The target was a bacterial polymer-forming cytoskeletal protein.

Target sequence: MKKTKDEINAFLGKDTEFEGKFSFTGAVRVDGKISGEIFSNGTLIVGESAAIKAQIHVADIIISGEVHGDILAEKKIEITVPGKLFGNIKTPKLVLEEGVIFEGNCKMKNLKQETEKDTALSPKKTEGLSVLK

Starting minibinder sequence: DIEYELIIPYKGNKLFVKIRKLSDKKAPPIILSVDAGEKGFAKFIFEIDEKTGELKAYFLDKDGKKYLLNQ

A model of the two together, with the target as the first chain:
């Protein structure tokens, strides 16, 4: 099955406000305010009027509004004008449009490759996975 | 594991990036300094190569031309 269609599953409109833990799949666009935690295996789209103060773990995020907090994006973080991001991020791909604001540190590595090594549960090198070899 | 830390301390029309390869303490940090007003770039892109784990840094100018920054 080819993943060629990303539909926006939900829309948090301007002048709305949510506090708490927000989880979703697919794509969600936010134009209002969110504080707390955001978790998804999908795409978060932060509109120009949005204000987010959250710890964020998603696959992709596109920021055109204001975000405060730390972001783990397993595929990509993109900040487009007039987006502002304040916090530390971790992602294999970071795209900054001219004129955006990003203040914080970015750690980058191949998260797909790291995930596989983490699941081995053997931080040594190796073939130590073998119990009796 | 190849891991990089990017410190991006500036806002607005100047982009300064300090890149440290955390997996190699002997590697010197790479400093990228781009004044958007002089270069006319549209996007600044940092991407981990999926096959090698190495960091690619480049920008696209307003005409869409790609320029590699870390070599």

All structures and binding outcomes here were computed, not measured.

## Mutant 1: I48P

Following I48P, the binder was predicted to bind far more weakly. On its fourth strand, I48 had formed a backbone hydrogen bond with target P92 and packed against P92, M108, K109 and N110. The mutant had no reliable pose, plausibly because proline lacks an amide hydrogen and disrupts strand pairing.

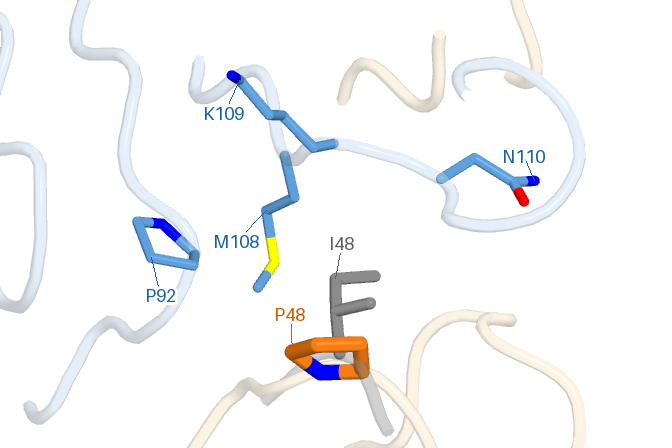
I48P near target P92 and M108–N110, with the old side chain gray, the new one orange and target residues blue. Here and below, any dashes link polar atoms that lie close in one sampled model; some don't hold up in repeat predictions, and the text doesn't count them.

## Mutant 2: I8K, A36S, E47Q

With I8K, A36S and E47Q included, the binder underperformed the parent sequence in prediction. The pose shifted. First-strand I8 had packed against target F102, which lysine only grazed, perhaps because its charge suited an aromatic surface poorly. Loop residue 36 lost contact with target E98, and fourth-strand Q47 still touched target K93 but without the salt bridge.

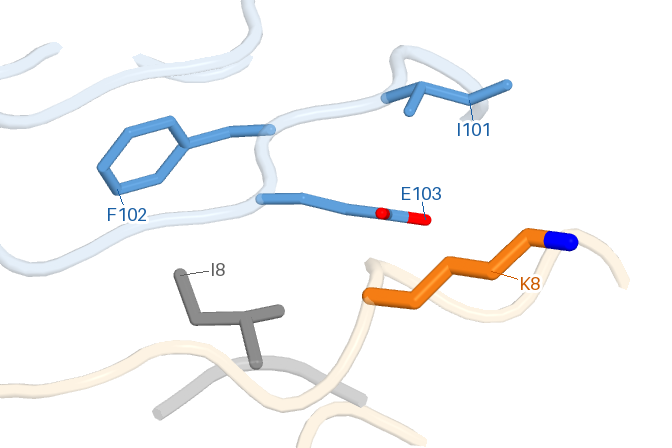
I8K near target I101–E103, with the old binder overlaid on the new pose.

## Mutant 3: I2E, I8L

The I2E/I8L mutant was compared with the parent sequence, and its predicted binding was about equivalent. Loop position 2 only brushed target M108 and K109 either way. Leucine preserved the hydrophobic packing against target F102. Neither substitution was kept.

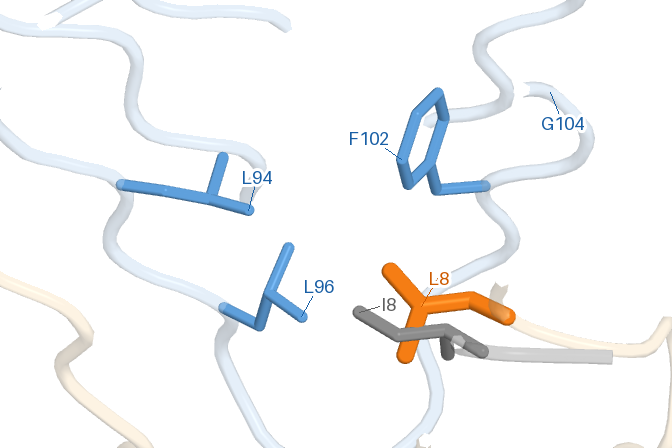
I8L near target L94, L96, F102 and G104.

## Mutant 4: E3R, L15I

After E3R and L15I, modelled binding was weaker. No dependable pose emerged. First-strand E3 had rested against target K109, where arginine might be repelled. Second-strand L15 had no stable target contact, though its replacement could have affected the fold.

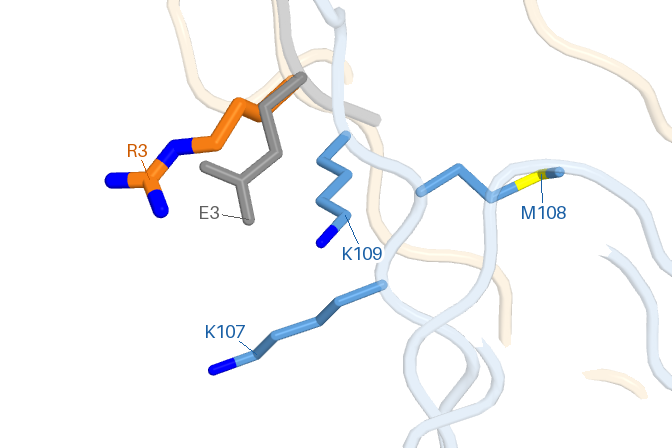
E3R near target K107–K109.

## Mutant 5: I2D, Y4L

Carrying I2D and Y4L, the binder was expected to fall behind the parent sequence. Its placement was uncertain. I2 had been peripheral, while first-strand Y4 had paired with target M108 through the backbone. Leucine could make that bond too, so the contacts left the loss unexplained.

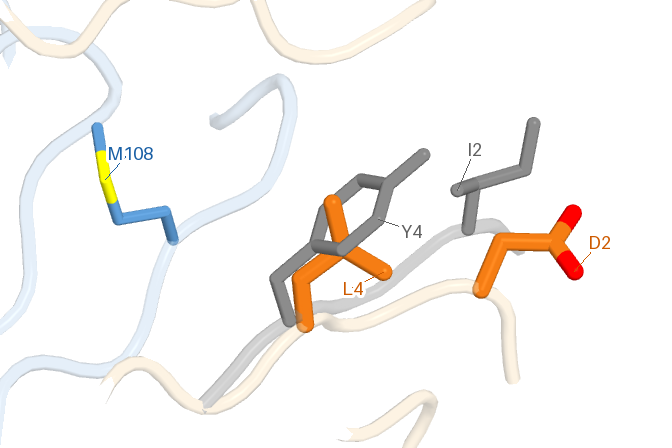
Y4L and I2D near target M108, overlaid on the earlier pose.

## Mutant 6: I7V, F46M, L55Q

The I7V/F46M/L55Q mutant was predicted to bind far worse. It could not be placed reliably. First-strand I7 had only skimmed target G104 and N105. Fourth-strand F46 had paired with target L94 and packed against L94 and M108, with fifth-strand L55 also contacting M108. Flexible methionine and polar glutamine may have loosened this hydrophobic cluster.

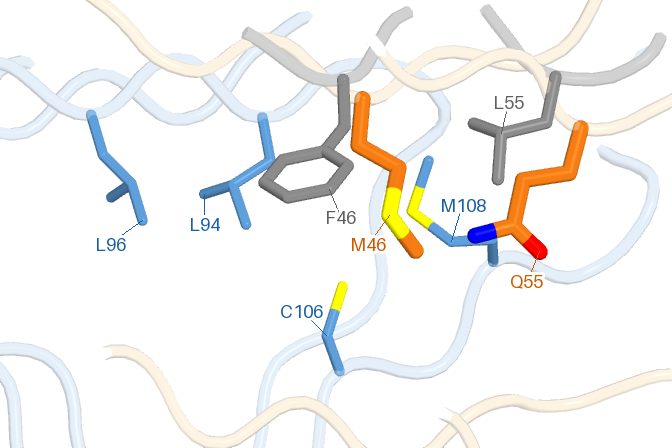
F46M and L55Q near target L94, L96, C106 and M108.

## Mutant 7: E47V

Following E47V, the binder was predicted to bind about as strongly as before. Valine gave up the salt bridge to target K93 but kept the packing, suggesting that the charge pair was dispensable. The parent sequence stayed unchanged.

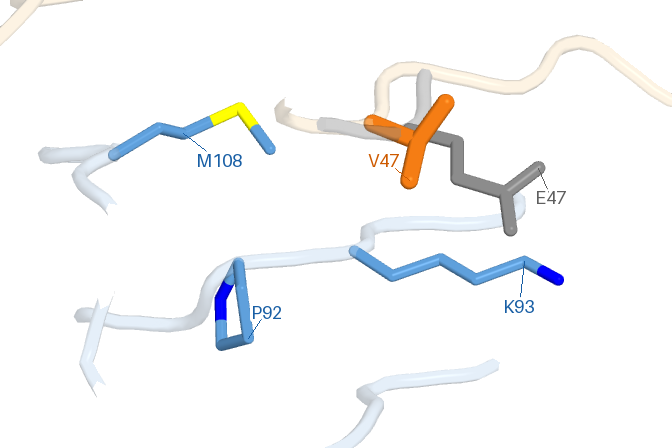
E47V near target P92, K93 and M108.

## Mutant 8: E3L, L15F, G40Y

With E3L, L15F and G40Y, the binder fell far short of the parent sequence in prediction. No credible pose remained. Leucine removed an acid beside target K109. Neither L15 nor loop residue G40 had steadily contacted the target, but aromatic replacements may have strained the fold.

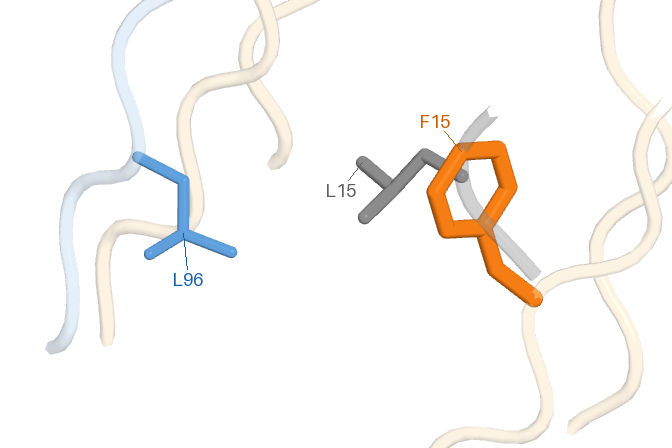
L15F near target L96, overlaid on the earlier pose.

## Mutant 9: L6T, K43W

The L6T/K43W mutant was judged far worse in computed binding. Its pose was unresolved. First-strand L6 had paired with target C106 and packed against M108, while fourth-strand K43 had formed a salt bridge with target E78 and lain against V95. Threonine offered less hydrophobic surface and tryptophan no charge, so either could have contributed.

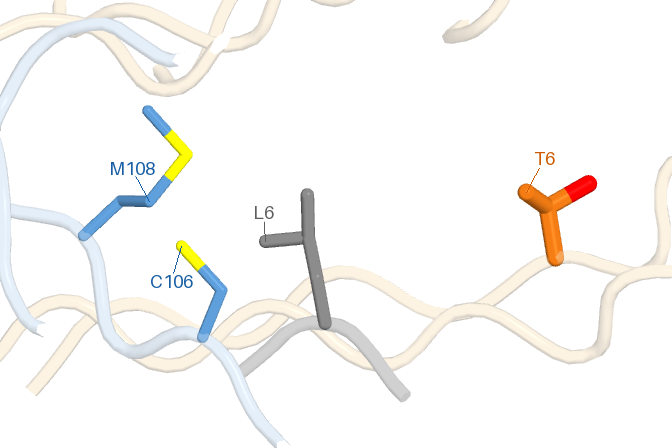
L6T near target C106 and M108, overlaid on the earlier pose.

## Mutant 10: K11Y, E47V, G64N

After K11Y, E47V and G64N, predicted binding was stronger. First-strand K11 had packed against target E103, whereas tyrosine contacted both I101 and E103 and hydrogen-bonded to the latter. Binder Y10 and G12 gained hydrogen bonds to the target backbone at E97 and V100, respectively. V47 still touched target K93, and sixth-strand position 64 made no lasting contact. K11Y seemed the likeliest contributor, though it was not isolated. This mutant became the parent sequence.

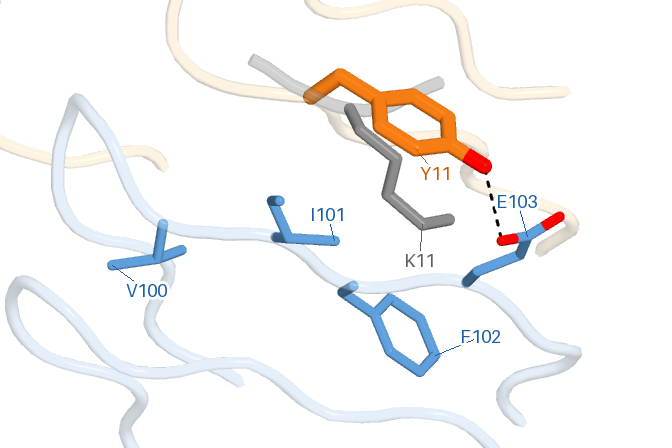
K11Y near target V100–E103.

## Mutant 11: E5R, Y10P, E50P

With E5R, Y10P and E50P present, the binder was expected to trail the parent sequence by far. No trustworthy pose was found. On the first strand, E5 had grazed target N105–K107, while Y10 had packed against target L96 and V100, hydrogen-bonded to the E97 backbone and paired with F102. Loop residue E50 had bonded through its backbone to target N110. The prolines probably disrupted these backbone interactions.

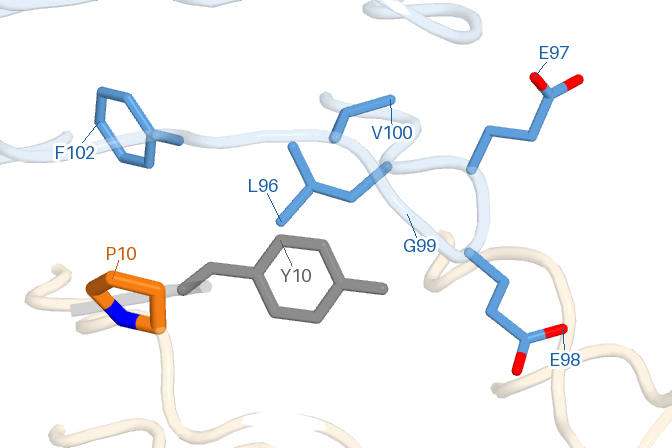
Y10P near target L96–V100 and F102, overlaid on the earlier pose.

## Mutant 12: Y10V, Y11K, L22I

The Y10V/Y11K/L22I mutant was predicted to bind far worse than the parent sequence. The smaller V10 scarcely reached target L96 and V100, K11 lost target I101 and E103, and loop residue 22 left target K107. Binder G12 lost its backbone bonds to target G99 and V100, and binder K43 its packing on V95. The tyrosines may have been anchoring this end of the strand.

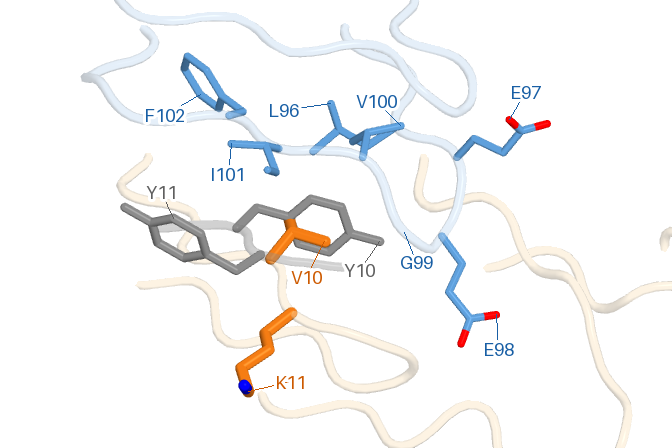
Y10V and Y11K near target L96–F102.

## Mutant 13: E3I, L22D, F44M

Following E3I, L22D and F44M, modelled binding was far weaker. The pose became unreliable. In the parent sequence, E3 formed a salt bridge with target K90 and packed against K109, L22 contacted target K107, and fourth-strand F44 paired with target L96. Losing the acid or the hydrophobic bulk could each have mattered.

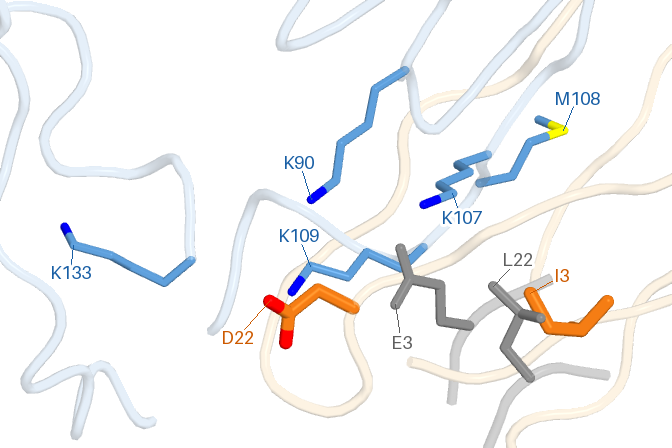
E3I and L22D near target K90, K107–K109 and K133, overlaid on the earlier pose.

## Mutant 14: E5D

With E5D included, the binder underperformed the parent sequence in prediction. Where glutamate had only brushed target N105–K107, the shorter aspartate formed a salt bridge with K107. Binder L22 lost its packing against that lysine, which may have outweighed the gain.

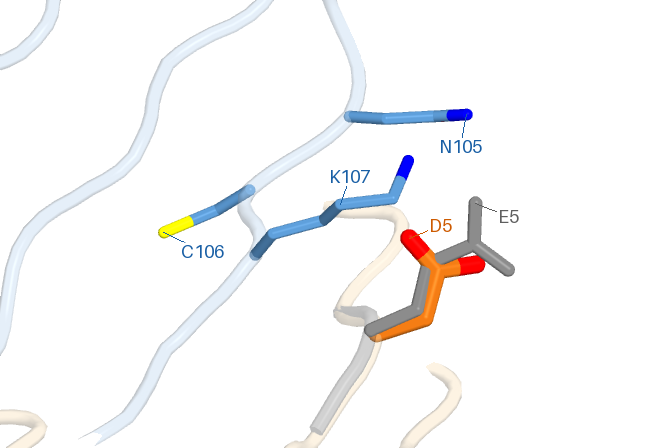
E5D near target N105–K107.

## Mutant 15: I2N, P9K

The I2N/P9K mutant was compared with the parent sequence, and its predicted binding was better. N2 remained peripheral. First-strand P9 had hardly touched target F102, whereas lysine packed against the acidic E103. Binder I8 gained a backbone bond with target G104, E5 packed against target K107, and N13 hydrogen-bonded to target E98, although the Y10 bond to E97 and the G12 backbone bonds disappeared. Removing proline may have regularized the strand, but P9K was not tested alone. Both substitutions were carried forward.

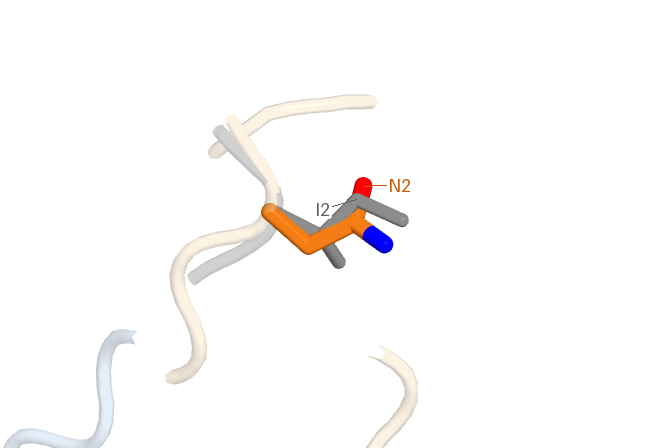
I2N, with no target residue close enough to draw.

## Mutant 16: F41I

After F41I, the binder was predicted to bind more strongly. This loop position only grazed target E98 with either side chain, so the contacts did not explain the gain. The substitution was kept.

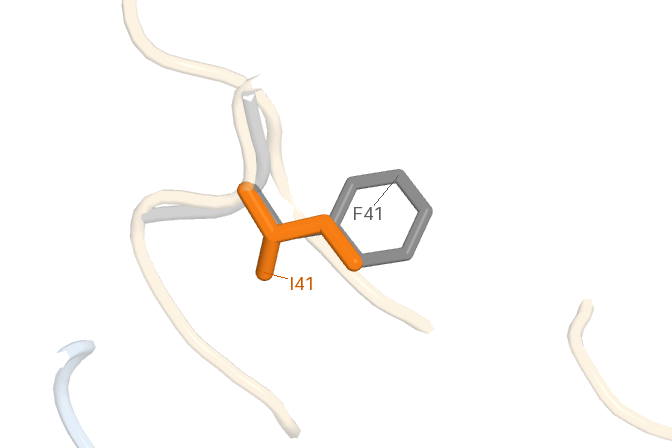
F41I with the old binder overlaid on the new pose and no target residue close enough to draw.

## Overall design

The best design combined I2N, P9K, K11Y, F41I, E47V and G64N. It had a confidently modelled interface and far better predicted binding than the start.

Final sequence: DNEYELIIKYYGNKLFVKIRKLSDKKAPPIILSVDAGEKGIAKFIFVIDEKTGELKAYFLDKDNKKYLLNQ

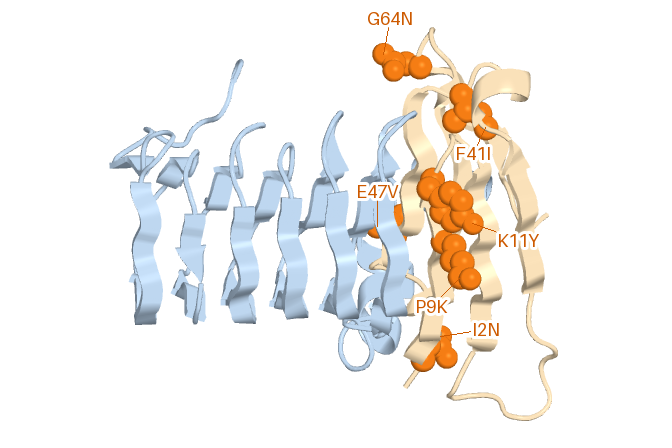
The final complex, with the target pale blue, the binder pale orange and changed side chains as orange spheres.

## What the target wanted

The predictions favored backbone pairing along two target segments: binder positions 4, 6, 8 and 10 with target M108, C106, G104 and F102, and binder positions 42, 44, 46 and 48 with target E98, L96, L94 and P92.

Favored side chains were hydrophobic at binder 6, 46, 48 and 55 around target M108, and isoleucine or leucine at 8 against target F102. Tyrosines at 10 and 11 covered target L96, V100 and I101. The best design also placed binder E3 beside target K109, K9 beside E103, L22 against K107, K43 against E78 and K62 against E98. Isoleucine was preferred over phenylalanine at binder 41, while positions 2 and 47 tolerated some variation.

The predictions argued against proline in the pairing strands, polar residues at the hydrophobic contacts, loss of the acid at binder 3 and shortening of E5, though much of this evidence came from combined substitutions.